Side-chain substitutions in a nanobody against arsenate reductase

A phenylalanine on a β-strand marked the chosen site on the target, a bacterial arsenate reductase (glutaredoxin). Aspartates flanked it on either side, and a neighboring helix added a leucine and glutamates, giving a surface that mixed nonpolar patches with negative charge.

Target sequence: MSKVTIYHKPTCTTSKKALKKLEEMGIDFDVVKYYETPFTKNKLKGLLKKAGLKPADILRKRAKEYKELDFKNKNYTQDEILSFLVDNPDLIERPIIEKGDKAILARPVEKIDEFLK

Starting nanobody sequence: QVQLQESGGGLVQAGGSLRLSCTTSGFTFSEYALSWFRQAPGEEREFVGAILLFVDLIDYADSVEGRFTISRDNAKNTFYLQMNSLKTEDTAVYYCARNSRPGSMSRNPEAYDVWGQGTQVTVSS

Predicted structure:
Amino acid sequence: MSKVTIYHKPTCTTSKKALKKLEEMGIDFDVVKYYETPFTKNKLKGLLKKAGLKPADILRKRAKEYKELDFKNKNYTQDEILSFLVDNPDLIERPIIEKGDKAILARPVEKIDEFLK
Amino acid sequence: QVQLQESGGGLVQAGGSLRLSCTTSGFTFSEYALSWFRQAPGEEREFVGAILLFVDLIDYADSVEGRFTISRDNAKNTFYLQMNSLKTEDTAVYYCARNSRPGSMSRNPEAYDVWGQGTQVTVSS
């Protein structure tokens, strides 16, 4: 059986709801606190591929670094954005749920139901 | 070496209460899921509940939710199972166990690598 992993931010309401949902489903899962165990570039790139997402698709617009790096006015490449996400975990939208060769950005949390069906 | 030891089992009348303790040593208490399982004669081990302090998560089996409470004392490396409103169906040997992988949550006994010796709980009618 493919292992389920949640990439979790403990202080994020959506991430906490997702964690609770996994617990209520009674499935086996691993928790990664990606602020404490940061992504490598290769790991995050692989995770995005599993989700069918580009680096730009998981930019957290409410992050301080989003404004500081001026994403509204700058035309960064996807590789540059990936590097910013790795270097600034707060830019990463959460939570991400991974199972086998697939992943999702679980926003809204209800996406988990179809993903783990 | 990693060790778990249960205590607090005994004989109690239905409707009564009992508190089990599991004292742990040899590992970082907050990094691993710690669980209670129980086994009645002739049955497989059944999940009762688990705590993972790593993310402040507690999980209960449906059959005990609302009646049993897991808590812990980090200074003593001990976690507890408070069992209220006991039923004869709760009669079993109760085991505490540690998940083999830090940060991992499971209701499956096969995910647990270290087990206590067990403590008998008997609920009389």

All structures and binding outcomes described here were predicted by computation, and none was measured. Residues are numbered sequentially along each chain, not by an antibody convention.

The starting nanobody met the site with two loops. In CDR2, F54, V55, L57 and D59 lay against the target's strands and helix. In CDR3, G103 and M105 made backbone hydrogen bonds with target V31 and F29, while R101, S104 and S106 engaged the flanking aspartates, D28 and D30. Each variant was made from the best design so far and compared with it.

1. R107->Q, in CDR3, underperformed the starting design in silico. The arginine had rested against target G26, in a loop, and the glutamine did the same, so the contacts did not explain the difference. Giving up a positive charge near an acidic surface may have contributed, and R107 was kept.

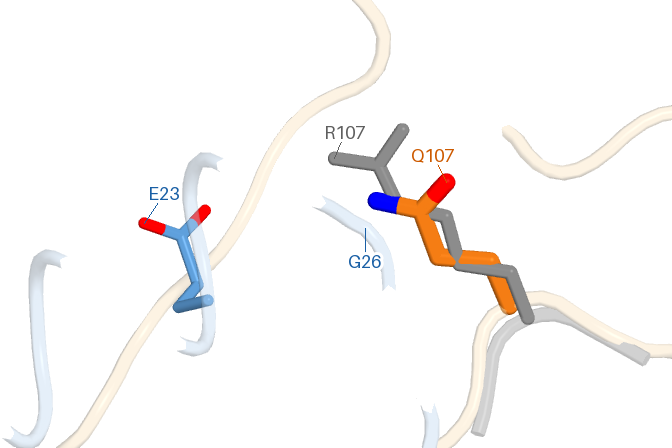
Close-up of R107->Q, with the old side chain in gray, the new one in orange and target residues E23 and G26 in blue. Dashes in these pictures mark polar contacts in a single prediction; the description keeps to bonds found in a majority of the models.

2. L57->E, in CDR2, was predicted to diminish binding sharply. The leucine had lain against target L19 and E23 on the helix and F29 on the strand, whereas the variant could not be placed reliably on the target. A carboxylate is probably a poor fit for such a spot, where it would have to shed water beside nonpolar groups and approach another glutamate.

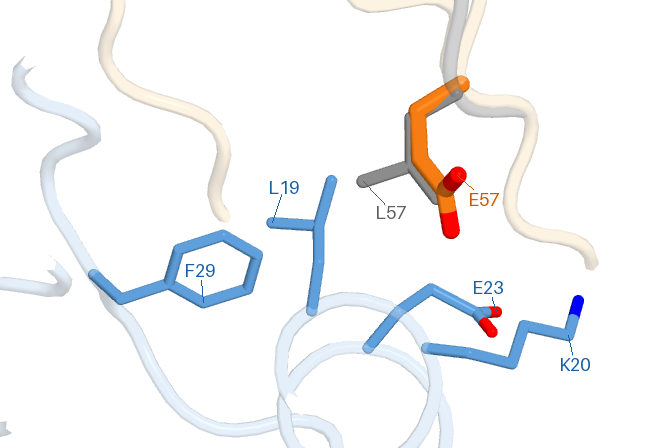
L57->E, with the variant laid onto the earlier design's pose, beside target L19, K20, E23 and F29.

3. L57->N also underperformed by a wide margin in silico. Again no dependable binding arrangement emerged, leaving the asparagine's contacts unknown. Because asparagine is neutral and near leucine in size, charge repulsion could not account for both results at this position. The likelier shared cause was the loss of a hydrophobic side chain where the target's helix meets its strand.

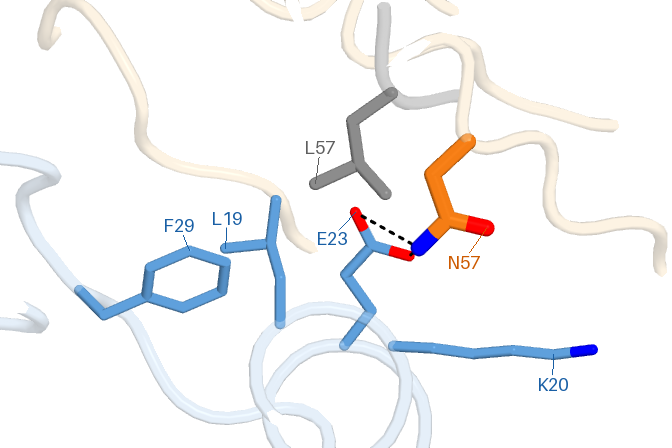
L57->N, shown with target L19, K20, E23 and F29.

4. I58->N, in CDR2, left predicted binding about the same. Both side chains only grazed target K20 and E23, which may be why a polar replacement was tolerated here. Elsewhere, binder R107 gained a hydrogen bond to the backbone of target E23, without evident benefit. The substitution was not carried forward.

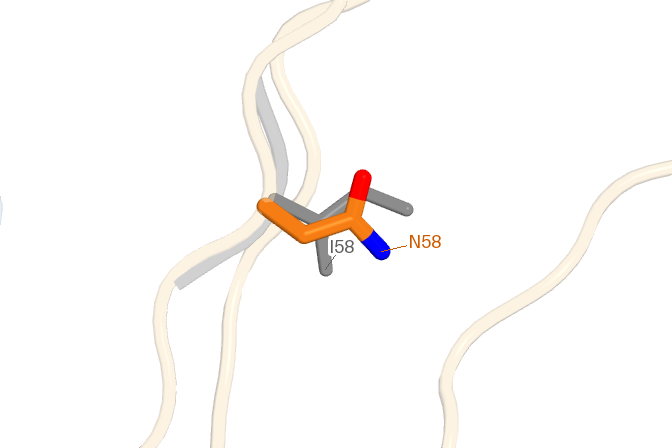
I58->N, with no target residue near enough to be drawn.

5. With S106->I, in CDR3, predicted binding was greatly diminished. The serine had sat against target D28 and hydrogen-bonded to it, while the variant gave no trustworthy model of the complex. Isoleucine has no hydroxyl to offer an aspartate, and its branched bulk may also have been hard to accommodate so close to the target.

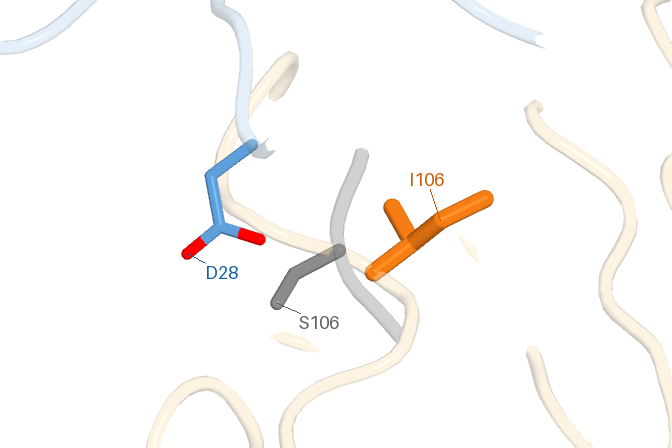
S106->I, with the variant superimposed on the earlier design's pose, next to target D28.

6. The CDR2 variant V55->A underperformed in silico. Valine had nestled against target H8, L19 and V31, and alanine scarcely reached any of them. Trimming away two methyl groups presumably left this largely nonpolar patch poorly covered, since van der Waals attraction fades quickly with distance.

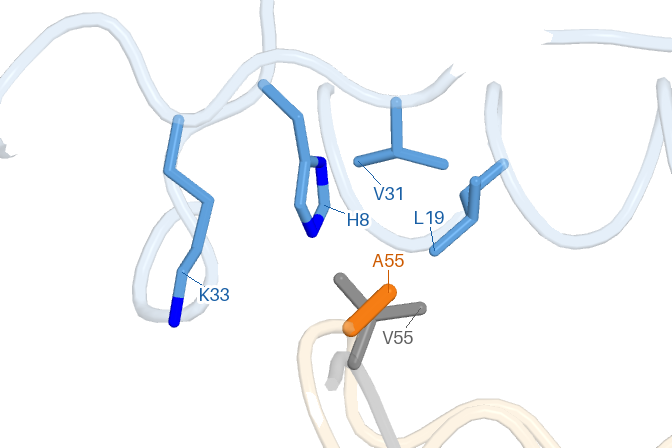
V55->A among target H8, L19, V31 and K33.

7. V55->Y was predicted to diminish binding severely. Valine's contacts with target H8, L19 and V31 gave way to a complex too uncertain to interpret. Taken with the alanine result, this suggested a space of limited size, which alanine underfilled and a tyrosine ring overfilled. V55 stayed.

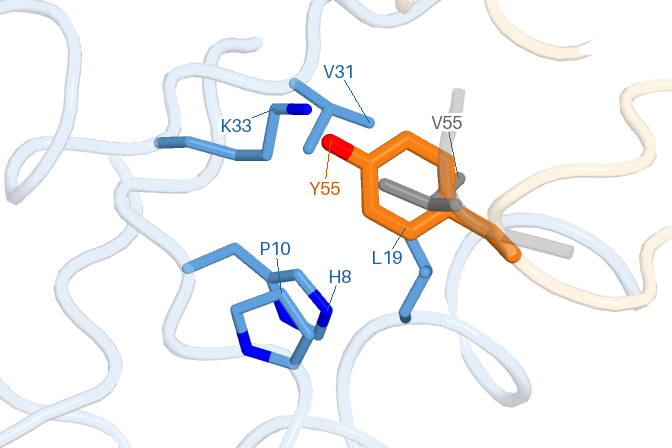
V55->Y, shown with target H8, P10, L19, V31 and K33.

8. In silico, S106->R heavily underperformed the starting design. The arginine still leaned on target D28 and added a salt bridge to D30, and binder R107 gained a backbone hydrogen bond to D28, but the serine's own hydrogen bond was gone. As isoleucine had also fared badly, the position appeared to need a small hydrogen-bonding side chain, for which a new salt bridge was no replacement.

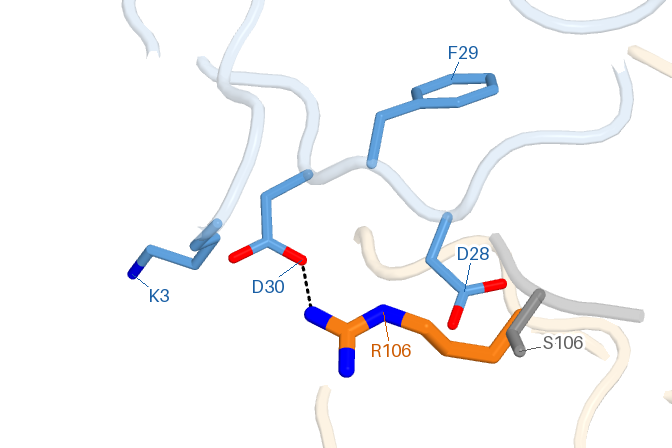
S106->R alongside target K3, D28, F29 and D30.

9. F54->W, in CDR2, was predicted to diminish binding. Like phenylalanine, tryptophan lay against target V31 and K33 and kept the backbone hydrogen bond to K33, so the contacts offered no explanation. The larger ring found no additional partner, and F54 was retained.

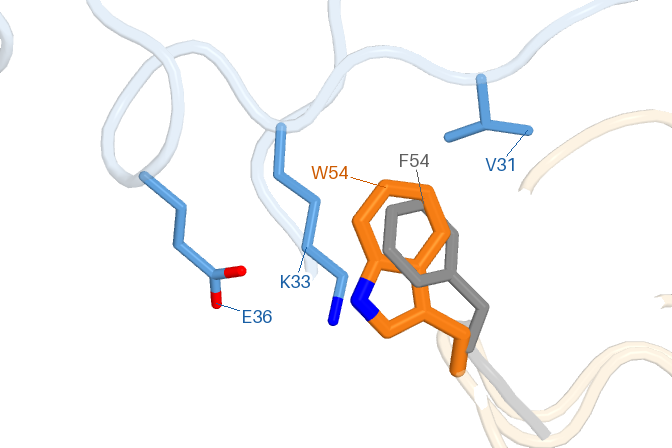
F54->W with target V31, K33 and E36.

10. R101->S, in CDR3, performed on a par with the starting design in silico. The arginine had formed a salt bridge with target D30 while sitting near the like charge of target K3, and the serine made no lasting contact with the target. Losing an attraction and a repulsion together may have roughly balanced out. The design kept R101.

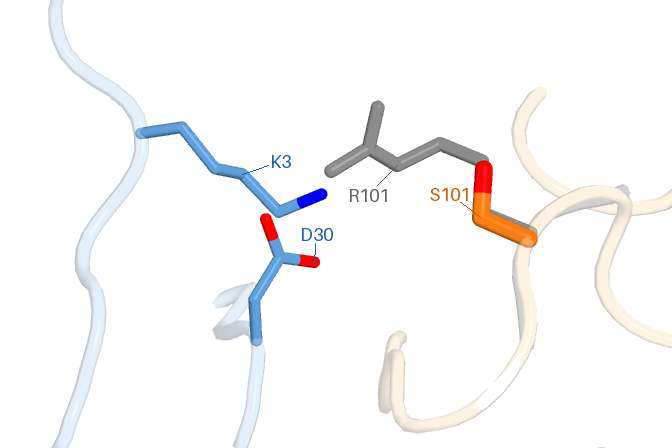
R101->S, shown with target K3 and D30.

11. I58->L made no appreciable difference to predicted binding. Leucine, like the isoleucine it replaced, merely brushed target K20 and E23. With both a polar and a nonpolar replacement tolerated, position 58 seemed peripheral to the interface, and the starting design remained the best so far.

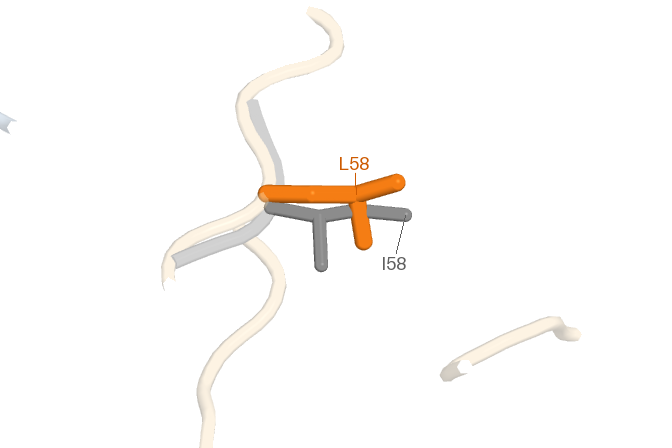
I58->L, where no target residue lies close enough to appear.

12. For D59->R, in CDR2, the prediction was steeply diminished binding. The aspartate had pressed against target E23 despite their shared negative charge. Arginine also touched E23 but formed no salt bridge, and binder L57 lost its contact with target L19. The long side chain may have disturbed the local fit without placing its charge anywhere useful.

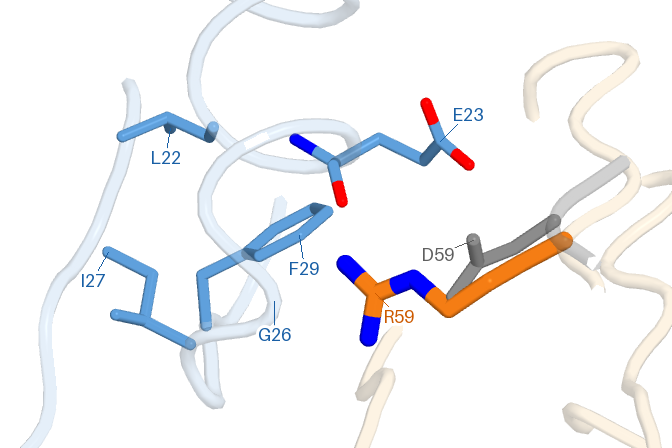
D59->R amid target L22, E23, G26, I27 and F29.

13. D59->A outperformed the starting design in silico and became the best design so far. Alanine kept the contact with target E23 while removing the like charge, and binder S104 gained a hydrogen bond to the backbone of target F29. Some contacts lapsed: binder L57 no longer rested on target L19 or F29, nor binder R107 on target G26. Set beside the arginine result, this suggested that relieving the repulsion paid off when the replacement was small.

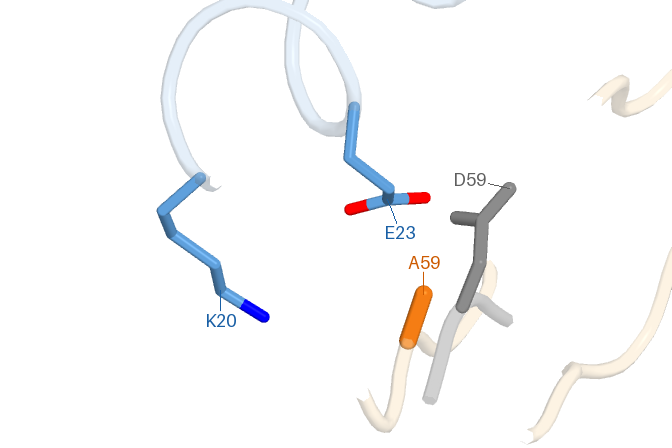
D59->A, shown with target K20 and E23.

14. M105->Y, in CDR3 of the design now carrying A59, greatly underperformed in silico. Tyrosine preserved methionine's packing and backbone hydrogen bond with target F29, and it also touched and hydrogen-bonded to target E23. Binder L52 and L57 picked up target F29 and L19, respectively. However, binder F54 stopped packing against target K33, binder V55 left target H8, and binder S104 lost its bond to the F29 backbone. The rigid ring may have shifted an interface that flexible methionine could adapt to.

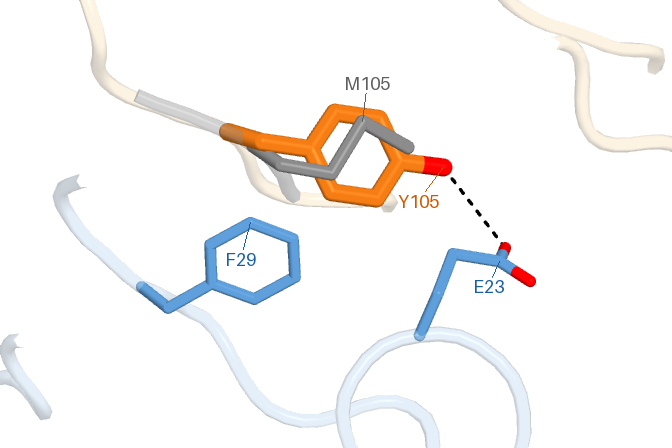
M105->Y beside target E23 and F29.

15. R101->K roughly matched the best design so far in silico. Lysine kept the salt bridge to target D30, lay against that residue and avoided the close approach to target K3. These tidier contacts brought no clear advantage, consistent with the serine result in suggesting that this side chain contributed little overall. The substitution was not adopted.

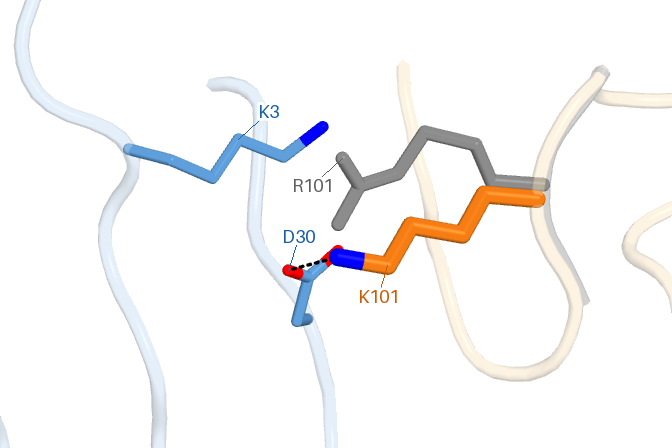
R101->K with target K3 and D30.

16. G103->N, in CDR3, was predicted to boost binding, and it joined A59 in the best design so far. Asparagine maintained the glycine's backbone-to-backbone hydrogen bond with target V31 and added no new contact, while packing was lost between binder F54 and target K33 and between binder V55 and target H8. The contacts therefore did not explain the gain. One possibility is that asparagine, which tolerates many glycine-like backbone shapes but is less flexible, steadied the loop.

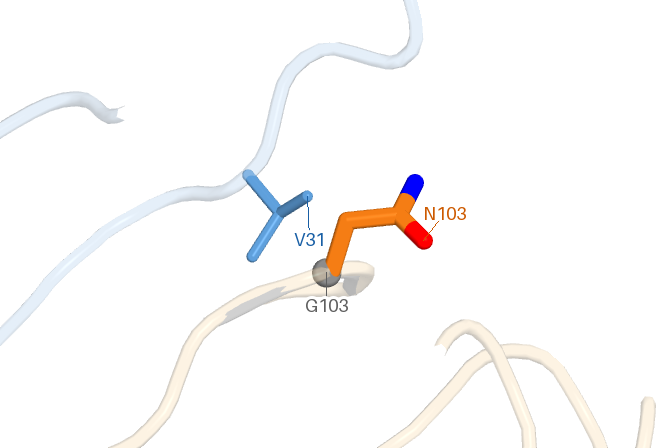
G103->N next to target V31.

17. M105->Y, this time in the design carrying both A59 and N103, again underperformed badly in silico. Tyrosine retained the packing and backbone bond with target F29 and reached target E23, now without a hydrogen bond, and binder L52 again met F29. The contact losses of the earlier attempt did not recur as new changes, so they could not explain both outcomes. A poor fit of the bulky ring itself was the more consistent inference.

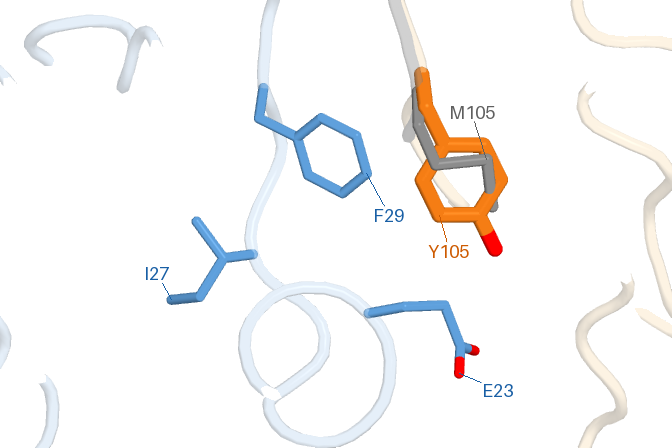
M105->Y, shown with target E23, I27 and F29.

The best design overall was D59->A/G103->N, which outperformed the starting nanobody in silico and had a confidently predicted interface.

Final nanobody sequence: QVQLQESGGGLVQAGGSLRLSCTTSGFTFSEYALSWFRQAPGEEREFVGAILLFVDLIAYADSVEGRFTISRDNAKNTFYLQMNSLKTEDTAVYYCARNSRPNSMSRNPEAYDVWGQGTQVTVSS

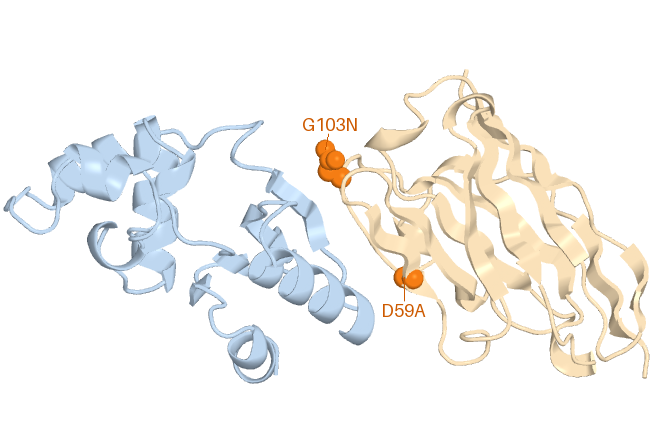
The whole final complex, with the target in pale blue, the binder in pale orange and the side chains changed by D59->A/G103->N as orange spheres.

Against this target, the predictions favored a CDR3 that paired backbone to backbone with the strand, through binder positions 103 and 105 and target V31 and F29. Asparagine was preferred to glycine at 103, and flexible methionine was strongly preferred to tyrosine at 105. Small hydroxyl side chains met the flanking aspartates: binder S106 bonded to target D28 and tolerated neither larger replacement, while binder S104, which was never varied, bonded to target D30. Arginine was favored over glutamine at binder position 107, and in the final model it formed a salt bridge with target E23 and a hydrogen bond to that residue's backbone.

In CDR2, the predictions favored nonpolar side chains of well-matched size: phenylalanine at 54 against target V31, valine at 55 against target L19 and V31, and leucine at 57 with a small, neutral alanine at 59 against target E23. Binder positions 58 and 101 accepted the replacements tried. The choices to avoid, by these predictions, were polar residues at 57, aspartate or arginine at 59, a smaller residue at 55, and extra bulk at 54, 55, 105 or 106, even where the larger side chain offered a new hydrogen bond or salt bridge.